# Designing a minibinder for a Schlafen AlbA-2 domain protein

The starting design is an 85-residue minibinder that lays its first helix across a Schlafen AlbA-2 domain-containing protein from Eubacteriales.

Target sequence: MTELIYDKTSPDAEYYELLISLMERWEYEIVEFKEAKGQYSEDKIGQYFSAISNEANLKNQQYGWFILGVSEQKQKYPVGTSFKQGASVLIEKFKYEIGRETTDGMTFLDVIELNPVYEGKPRRVLMFKIPAAVAGMPTEWKTRYYARSGESLGSS

Starting binder: SKLEVAFYQSINAFMNAHSLFRQLQVQSAMSGRPPSEAQQATLLEDFRTAADKLAAFLPLLEKALREGDLDGRRDRRDDRRDDRR

Predicted structure:
Amino acid sequence: MTELIYDKTSPDAEYYELLISLMERWEYEIVEFKEAKGQYSEDKIGQYFSAISNEANLKNQQYGWFILGVSEQKQKYPVGTSFKQGASVLIEKFKYEIGRETTDGMTFLDVIELNPVYEGKPRRVLMFKIPAAVAGMPTEWKTRYYARSGESLGSS
Amino acid sequence: SKLEVAFYQSINAFMNAHSLFRQLQVQSAMSGRPPSEAQQATLLEDFRTAADKLAAFLPLLEKALREGDLDGRRDRRDDRRDDRR
Repeated sequence: MTELIYDKTSPDAEYYELLISLMERWEYEIVEFKEAKGQYSEDKIGQYFSAISNEANLKNQQYGWFILGVSEQKQKYPVGTSFKQGASVLIEKFKYEIGRETTDGMTFLDVIELNPVYEGKPRRVLMFKIPAAVAGMPTEWKTRYYARSGESLGSS
Repeated sequence: SKLEVAFYQSINAFMNAHSLFRQLQVQSAMSGRPPSEAQQATLLEDFRTAADKLAAFLPLLEKALREGDLDGRRDRRDDRRDDRR
């Protein structure tokens, strides 16, 4: 992993350390990385919300992560994303829109923006924290269940 | 705008609290046990957070209404006045 540089005295230092640890894992069913250098399909994010939420429940974890601005290769590194860049209201509105289409209004527990420096340039990264489903109440997106194998479960 | 951000923050906080409430109801029904004391504390804190966000939103809304501009702008006589007359 080529060095990712950030201010270790930042209040966000623990999130930078978390990002680094997540990028060092090869595959983890409750974490997904997408480059999204530009924009990314909100519908696909909703599908990953459902899949990650349900997988976190199966793995007895409290939450999972959907992360934009990171390479999708085996060795991960920040590439930067412009998703919902420009005004903080865009992210808050997006959280609301996701909640409108999920089971019981579930939405991201938090959305964390980091700006690690990689290869001399700041690379904007967004970390979307996704709550785990509870047993007996799978998380749906637009009334459909999704899974990490990439298969659409459809309505069950 | 600060008004719009505060609006969505208040709604999102309430949706999070509501979602946790629903989850704990289902968990308790399935297990036959009440939520743990830690879970109860978290639920109450989530609703307190939602109340705090709403309280932060209200003064911004009152100001916008007093000024006649819900988006934080006054008089829009010709701001984006297009002349398709």

The early turns of that helix meet a target helix carrying V89, E92, K93 and Y96. Later turns cross the target loops around D104 and V134. All structures and outcomes here come from computation, not measurement. Each variant is built on and compared with the reference, the best design so far.

## 1. Positions 8 and 16

Binder Y8 packs against target V89, E92, K93 and Y96, while N16 grazes target T107 to L109. With Y to S at position 8 and N to D at position 16, does the binder hold on any differently?

Prediction: Yes, it loses much of its hold. No reliable pose emerges. Serine cannot cover the ring's surface, though the new charge may also contribute.

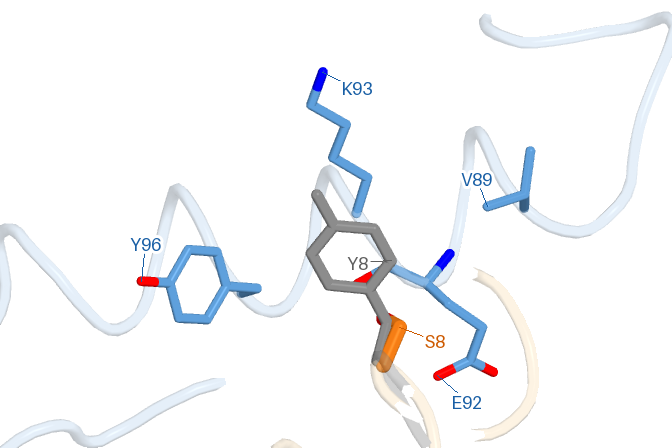
Y to S at position 8, overlaid on the reference pose near V89, E92, K93 and Y96 (old side chain gray, new orange, target blue). Throughout, dashed lines are the polar contacts of just the one model drawn; the discussion ignores those that don't recur across predictions.

## 2. Positions 8 and 19

Binder Y8 lies on the target helix, and S19 touches target M106. What is expected from Y to L at position 8 with S to P at position 19?

Prediction: Probably diminished binding. L8 keeps the ring's partners except V89, and P19 still touches M106, but binder R22 loses its salt bridge to target D104. Proline may distort the helix.

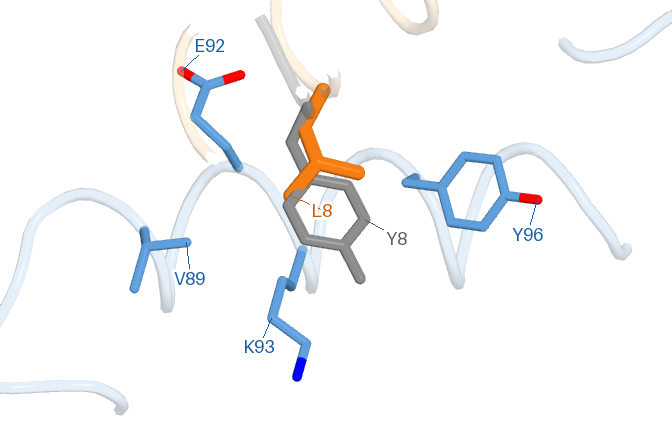
Y to L at position 8, beside target V89, E92, K93 and Y96.

## 3. Positions 4 and 22

Binder E4 brushes target V89, and R22 pairs with target D104. Assuming E to F at position 4 and R to W at position 22, does binding drop?

Prediction: Yes, it drops. F4 adds little contact, and W22 hydrogen-bonds to D104 without balancing its charge. New contacts with target T107 apparently fail to compensate.

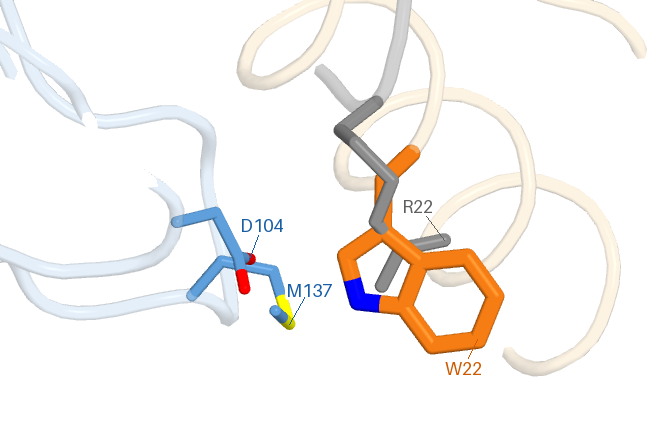
R to W at position 22, beside target D104 and M137.

## 4. Positions 19 and 22

Binder S19 and R22 meet target M106 and D104, respectively. Is S to N at position 19 with R to P at position 22 bad news for binding?

Prediction: Yes, binding suffers greatly. The model cannot place the binder confidently. Proline removes both the positive charge and a backbone hydrogen-bond donor, and asparagine may crowd the loop.

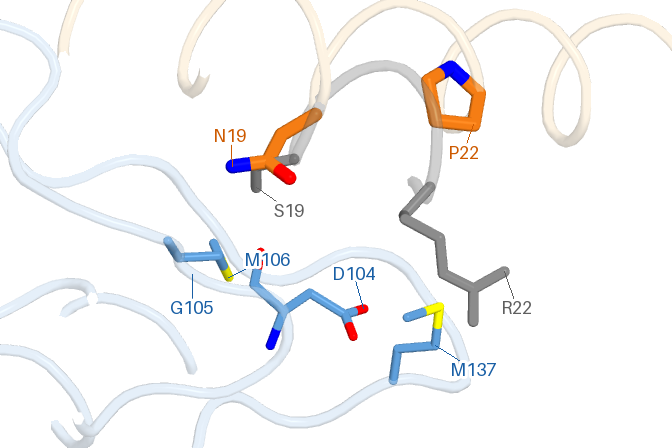
S to N at position 19 and R to P at position 22, near target D104, M106 and M137.

## 5. Positions 12 and 19

Binder N12 hydrogen-bonds to target E92 and the backbone of E92 and Y96, while S19 touches target M106. Is N to W at position 12 with S to K at position 19 an improvement or a regression?

Prediction: A large regression. The binding pose is uncertain. Tryptophan probably cannot reproduce the small amide's hydrogen bonds, and lysine adds bulk too.

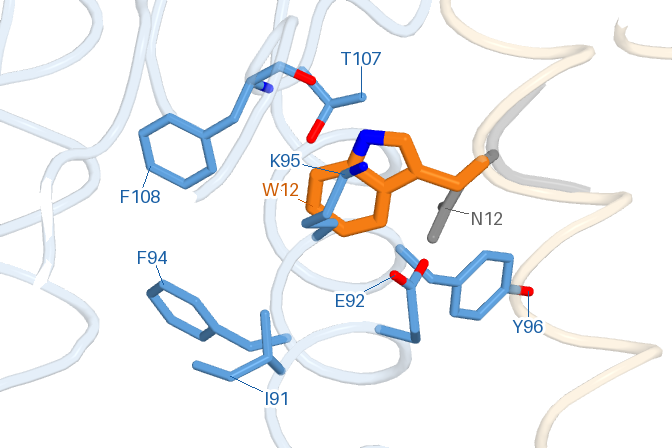
N to W at position 12, overlaid on the reference pose near target E92, K95 and Y96.

## 6. Positions 8 and 12

Binder Y8 and N12 both contact target E92 and Y96. Does Y to K at position 8 with N to E at position 12 hurt binding?

Prediction: Yes, severely. No convincing complex forms in the model. The aromatic surface is gone, and glutamate, unable to donate the amide's hydrogen bonds, may repel E92.

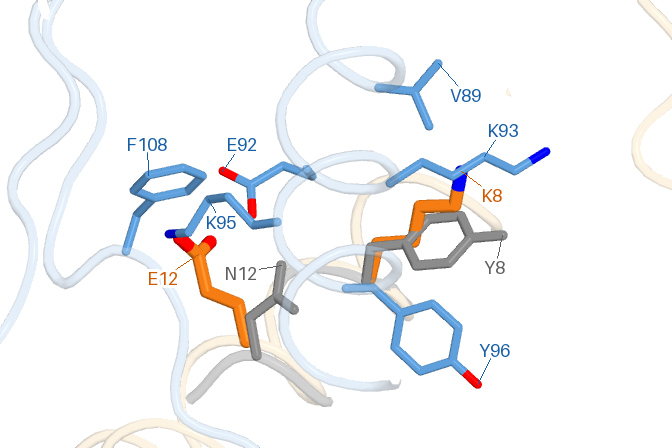
Y to K at position 8 and N to E at position 12, overlaid on the reference pose near target E92, K93 and Y96.

## 7. Positions 19 and 30

Binder S19 rests on target M106, and M30 on target A135 and G136. With S to E at position 19 and M to S at position 30, does the hold change?

Prediction: Yes, it weakens sharply. There is no dependable pose. Glutamate may fit poorly beside acidic target D104, while serine offers less packing than methionine.

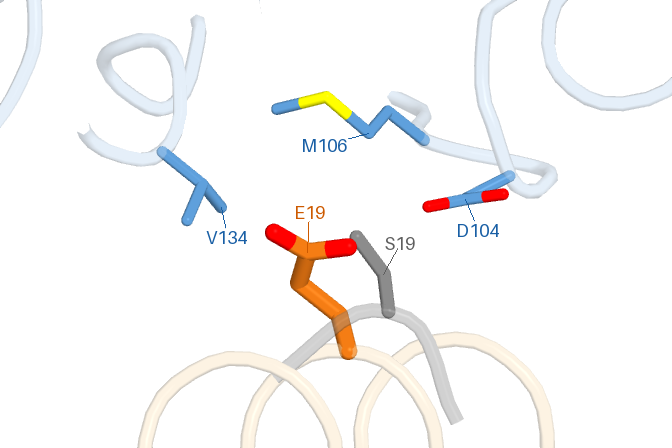
S to E at position 19, near target D104, M106 and V134.

## 8. Positions 15 and 23

Binder M15 packs against target Y96, G99 and G105, and Q23 against target V134. What is expected from M to K at position 15 with Q to N at position 23?

Prediction: Probably much weaker binding. Both new residues only skim the target. Lysine brings charge to a nonpolar contact near target R100, and asparagine may be too short.

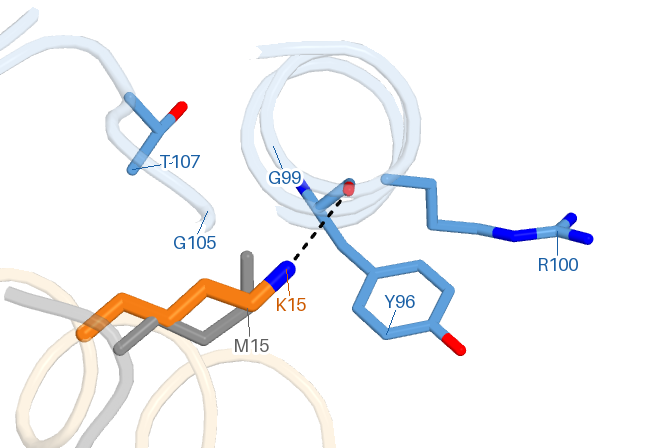
M to K at position 15, near target Y96, G99, R100 and G105.

## 9. Positions 1 and 23

Binder S1 has no lasting target contact, and Q23 touches target V134. Assuming S to D at position 1 and Q to R at position 23, does binding drop?

Prediction: No, it rises, and this variant becomes the reference. R23 spans target M106, V134 and M137. Binder N16 gains a hydrogen bond to the target's T107 backbone, although H18 lets go of target D104. Since D1 makes no steady contact, arginine's reach is the likelier cause, but it is not tested alone.

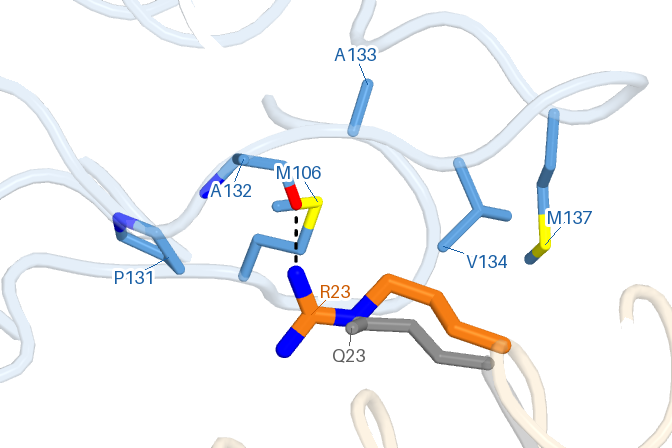
Q to R at position 23, beside target M106, V134 and M137.

## 10. Positions 16 and 22

Binder N16 now hydrogen-bonds to the backbone of target T107 and F108, and R22 pairs with target D104. Is N to D at position 16 with R to Y at position 22 bad news?

Prediction: Yes, binding suffers badly. The pose becomes unreliable. Aspartate cannot donate hydrogen bonds to backbone carbonyls, and tyrosine cannot form the salt bridge, so either could be responsible.

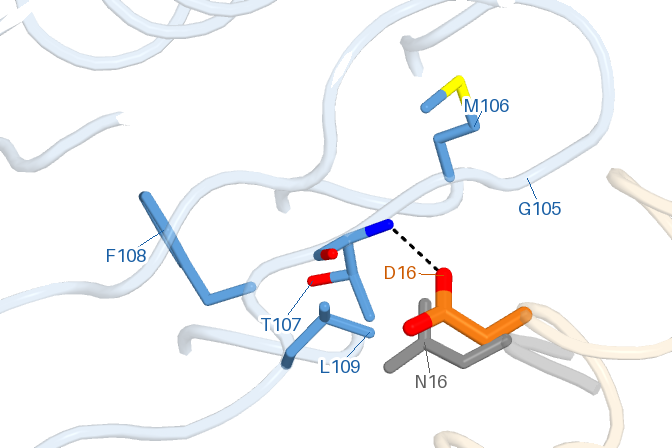
N to D at position 16, near target T107, F108 and L109.

## 11. Positions 4 and 19

Binder E4 packs on target V89, and S19 on target M106. Is E to W at position 4 with S to F at position 19 an improvement or a regression?

Prediction: A large regression. W4 only grazes V89. F19 reaches target M106, P131 and V134, but binder N16 loses target T107 and R23 loses M106. The ring may gain its contacts by displacing its neighbors.

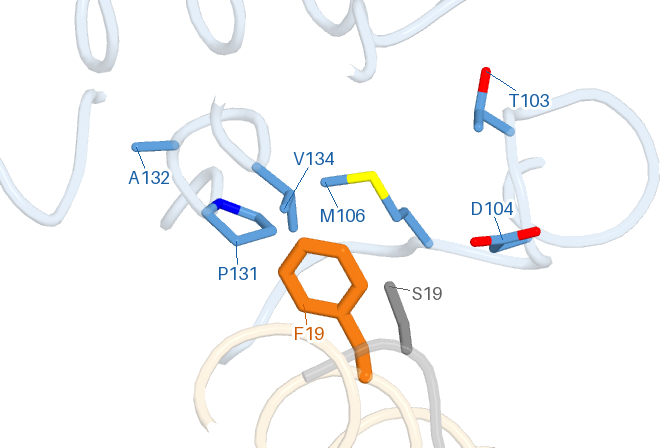
S to F at position 19, beside target M106, P131 and V134.

## 12. Positions 23 and 30

Binder R23 covers target M106, V134 and M137, while M30 touches target G136. Does R to E at position 23 with M to F at position 30 hurt binding?

Prediction: Yes, greatly. E23 retains only V134, and F30 touches target A135 instead. This again suggests that reach matters at position 23, and perhaps charge too.

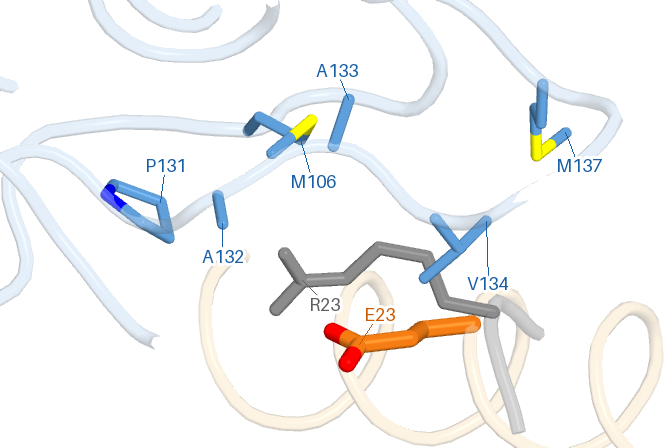
R to E at position 23, near target M106, V134 and M137.

## 13. Positions 5 and 46

Binder V5 touches target V89, while D46, on the second helix, has no steady partner. With V to A at position 5 and D to Y at position 46, does the hold change?

Prediction: Yes, it strengthens, making this the new reference. A5 keeps V89, and Y46 reaches target L109. Binder E4 gains a salt bridge to target K93, and L24 and Q27 settle against target V134. Added hydrophobic packing or a slight repositioning could explain the gain, and neither substitution is isolated.

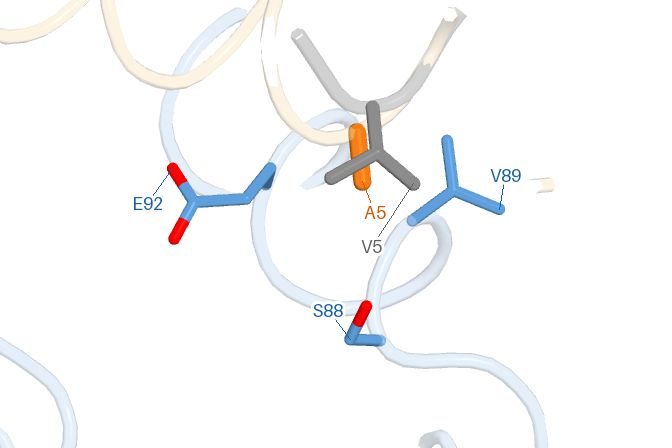
V to A at position 5, near target S88, V89 and E92.

## 14. Positions 8 and 12

Binder Y8 packs on target E92, K93 and Y96, and N12 hydrogen-bonds to the same helix. What is expected from Y to D at position 8 with N to Y at position 12?

Prediction: Probably much weaker binding. No trustworthy pose is found. A ring at position 12 seems no replacement for the amide, and aspartate brings negative charge near E92.

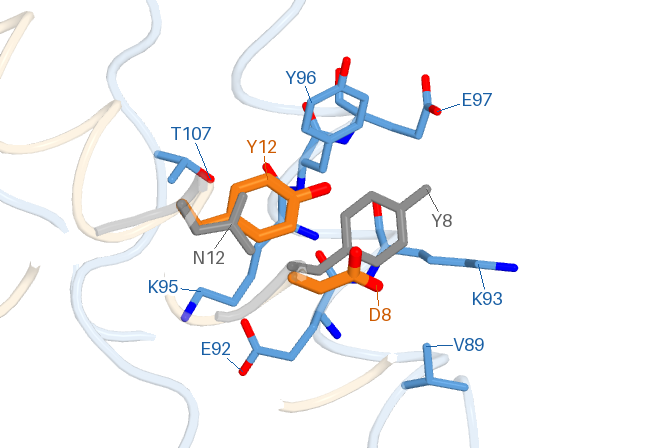
Y to D at position 8 and N to Y at position 12, overlaid on the reference pose near target E92, K93 and Y96.

## 15. Positions 11 and 19

Binder I11 touches target Y96, and S19 meets target D104 and M106. Assuming I to P at position 11 and S to K at position 19, does binding drop?

Prediction: Yes, steeply. P11 loses Y96, and binder N12 loses its hydrogen bond to that residue's backbone. K19 keeps serine's partners, but binder R22 loses its salt bridge. Helix distortion and crowding are both plausible.

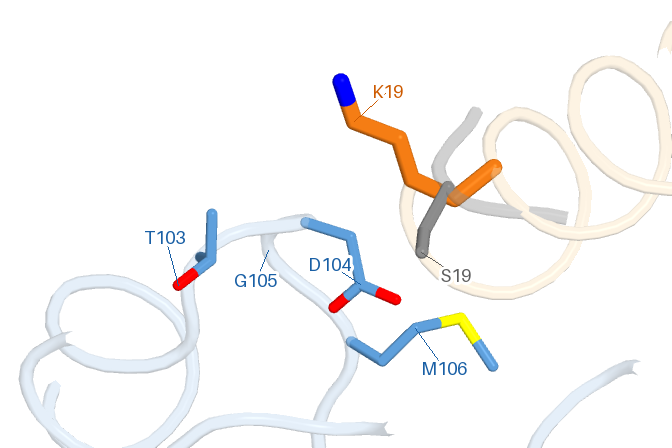
S to K at position 19, beside target D104 and M106.

## 16. Positions 9 and 42

Binder Q9 packs on target E92, and T42 brushes target Q62. Is Q to K at position 9 with T to L at position 42 bad news?

Prediction: No, it is neutral, and the reference stands. Contacts stay the same, with K9 forming no salt bridge to E92. Both positions appear peripheral.

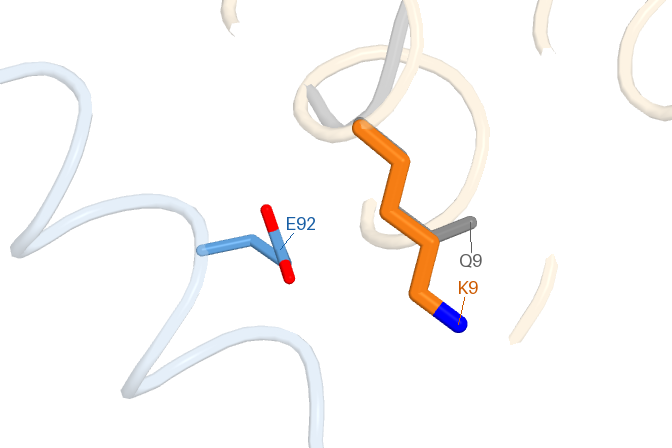
Q to K at position 9, beside target E92.

## 17. Positions 24 and 27

Binder L24 and Q27 both touch target V134. Is L to T at position 24 with Q to E at position 27 an improvement or a regression?

Prediction: A regression. T24 loses contact and E27 barely reaches V134, which probably prefers nonpolar cover. The distant salt bridge from binder E4 to target K93 also disappears, for no evident reason.

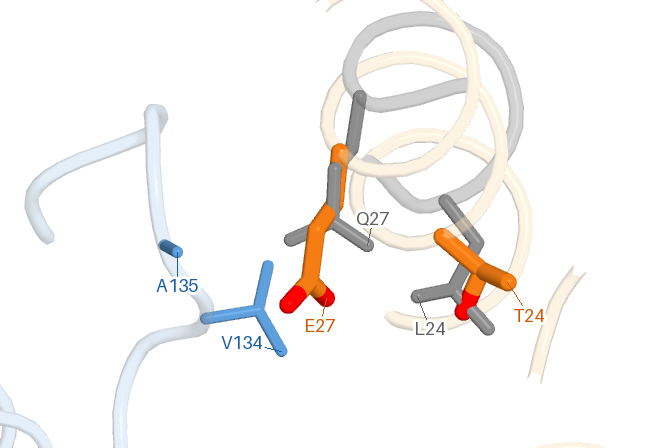
L to T at position 24 and Q to E at position 27, near target V134 and A135.

## 18. Positions 9 and 59

Binder Q9 touches target E92, while P59 has no steady target contact. Does Q to K at position 9 with P to A at position 59 hurt binding?

Prediction: No, binding is essentially unchanged, and the reference stands. K9 again simply packs on E92, and A59 stays out of the interface.

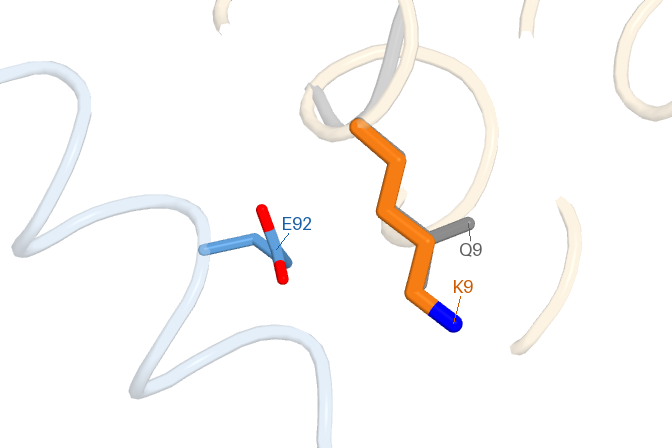
Q to K at position 9, next to target E92.

## The final design

Variant 13 is the best overall, carrying S to D at position 1, V to A at position 5, Q to R at position 23 and D to Y at position 46. Its predicted binding is far better than the starting design's, and its interface is modelled with confidence.

Final binder: DKLEAAFYQSINAFMNAHSLFRRLQVQSAMSGRPPSEAQQATLLEYFRTAADKLAAFLPLLEKALREGDLDGRRDRRDDRRDDRR

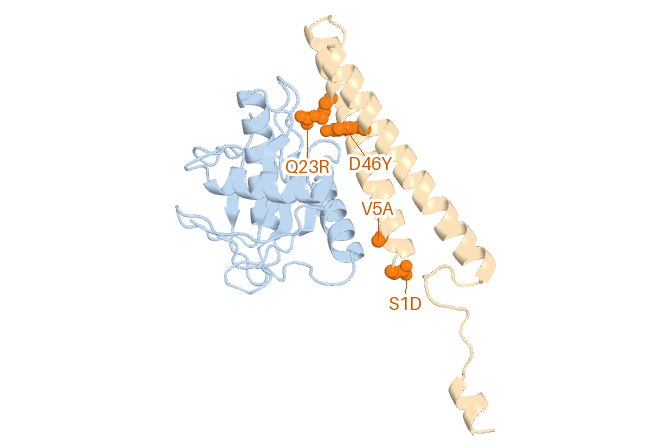
The final complex, with the target pale blue, the binder pale orange and the changed side chains as orange spheres.

## What does this target want?

Because substitutions come in pairs, each positional preference is an inference. Against the target helix, the predictions favor an aromatic ring at binder position 8 and nonpolar side chains at 11 and 15, all packing on target Y96. Asparagines at 12 and 16 supply compact amides that hydrogen-bond to the target backbone.

Along the loops, they favor a small serine at binder position 19, arginine at 22 to pair with target D104, and a long arginine at 23 across target M106, V134 and M137. Binder L24 and Q27 help cover V134, and Y46 extends the interface to target L109. Positions 9, 42 and 59 tolerate the substitutions tried.

The predictions argue against proline within the first helix, larger residues at 19, replacing the amides at 12 and 16, losing the positive charge at 22, and shortening the side chain at 23.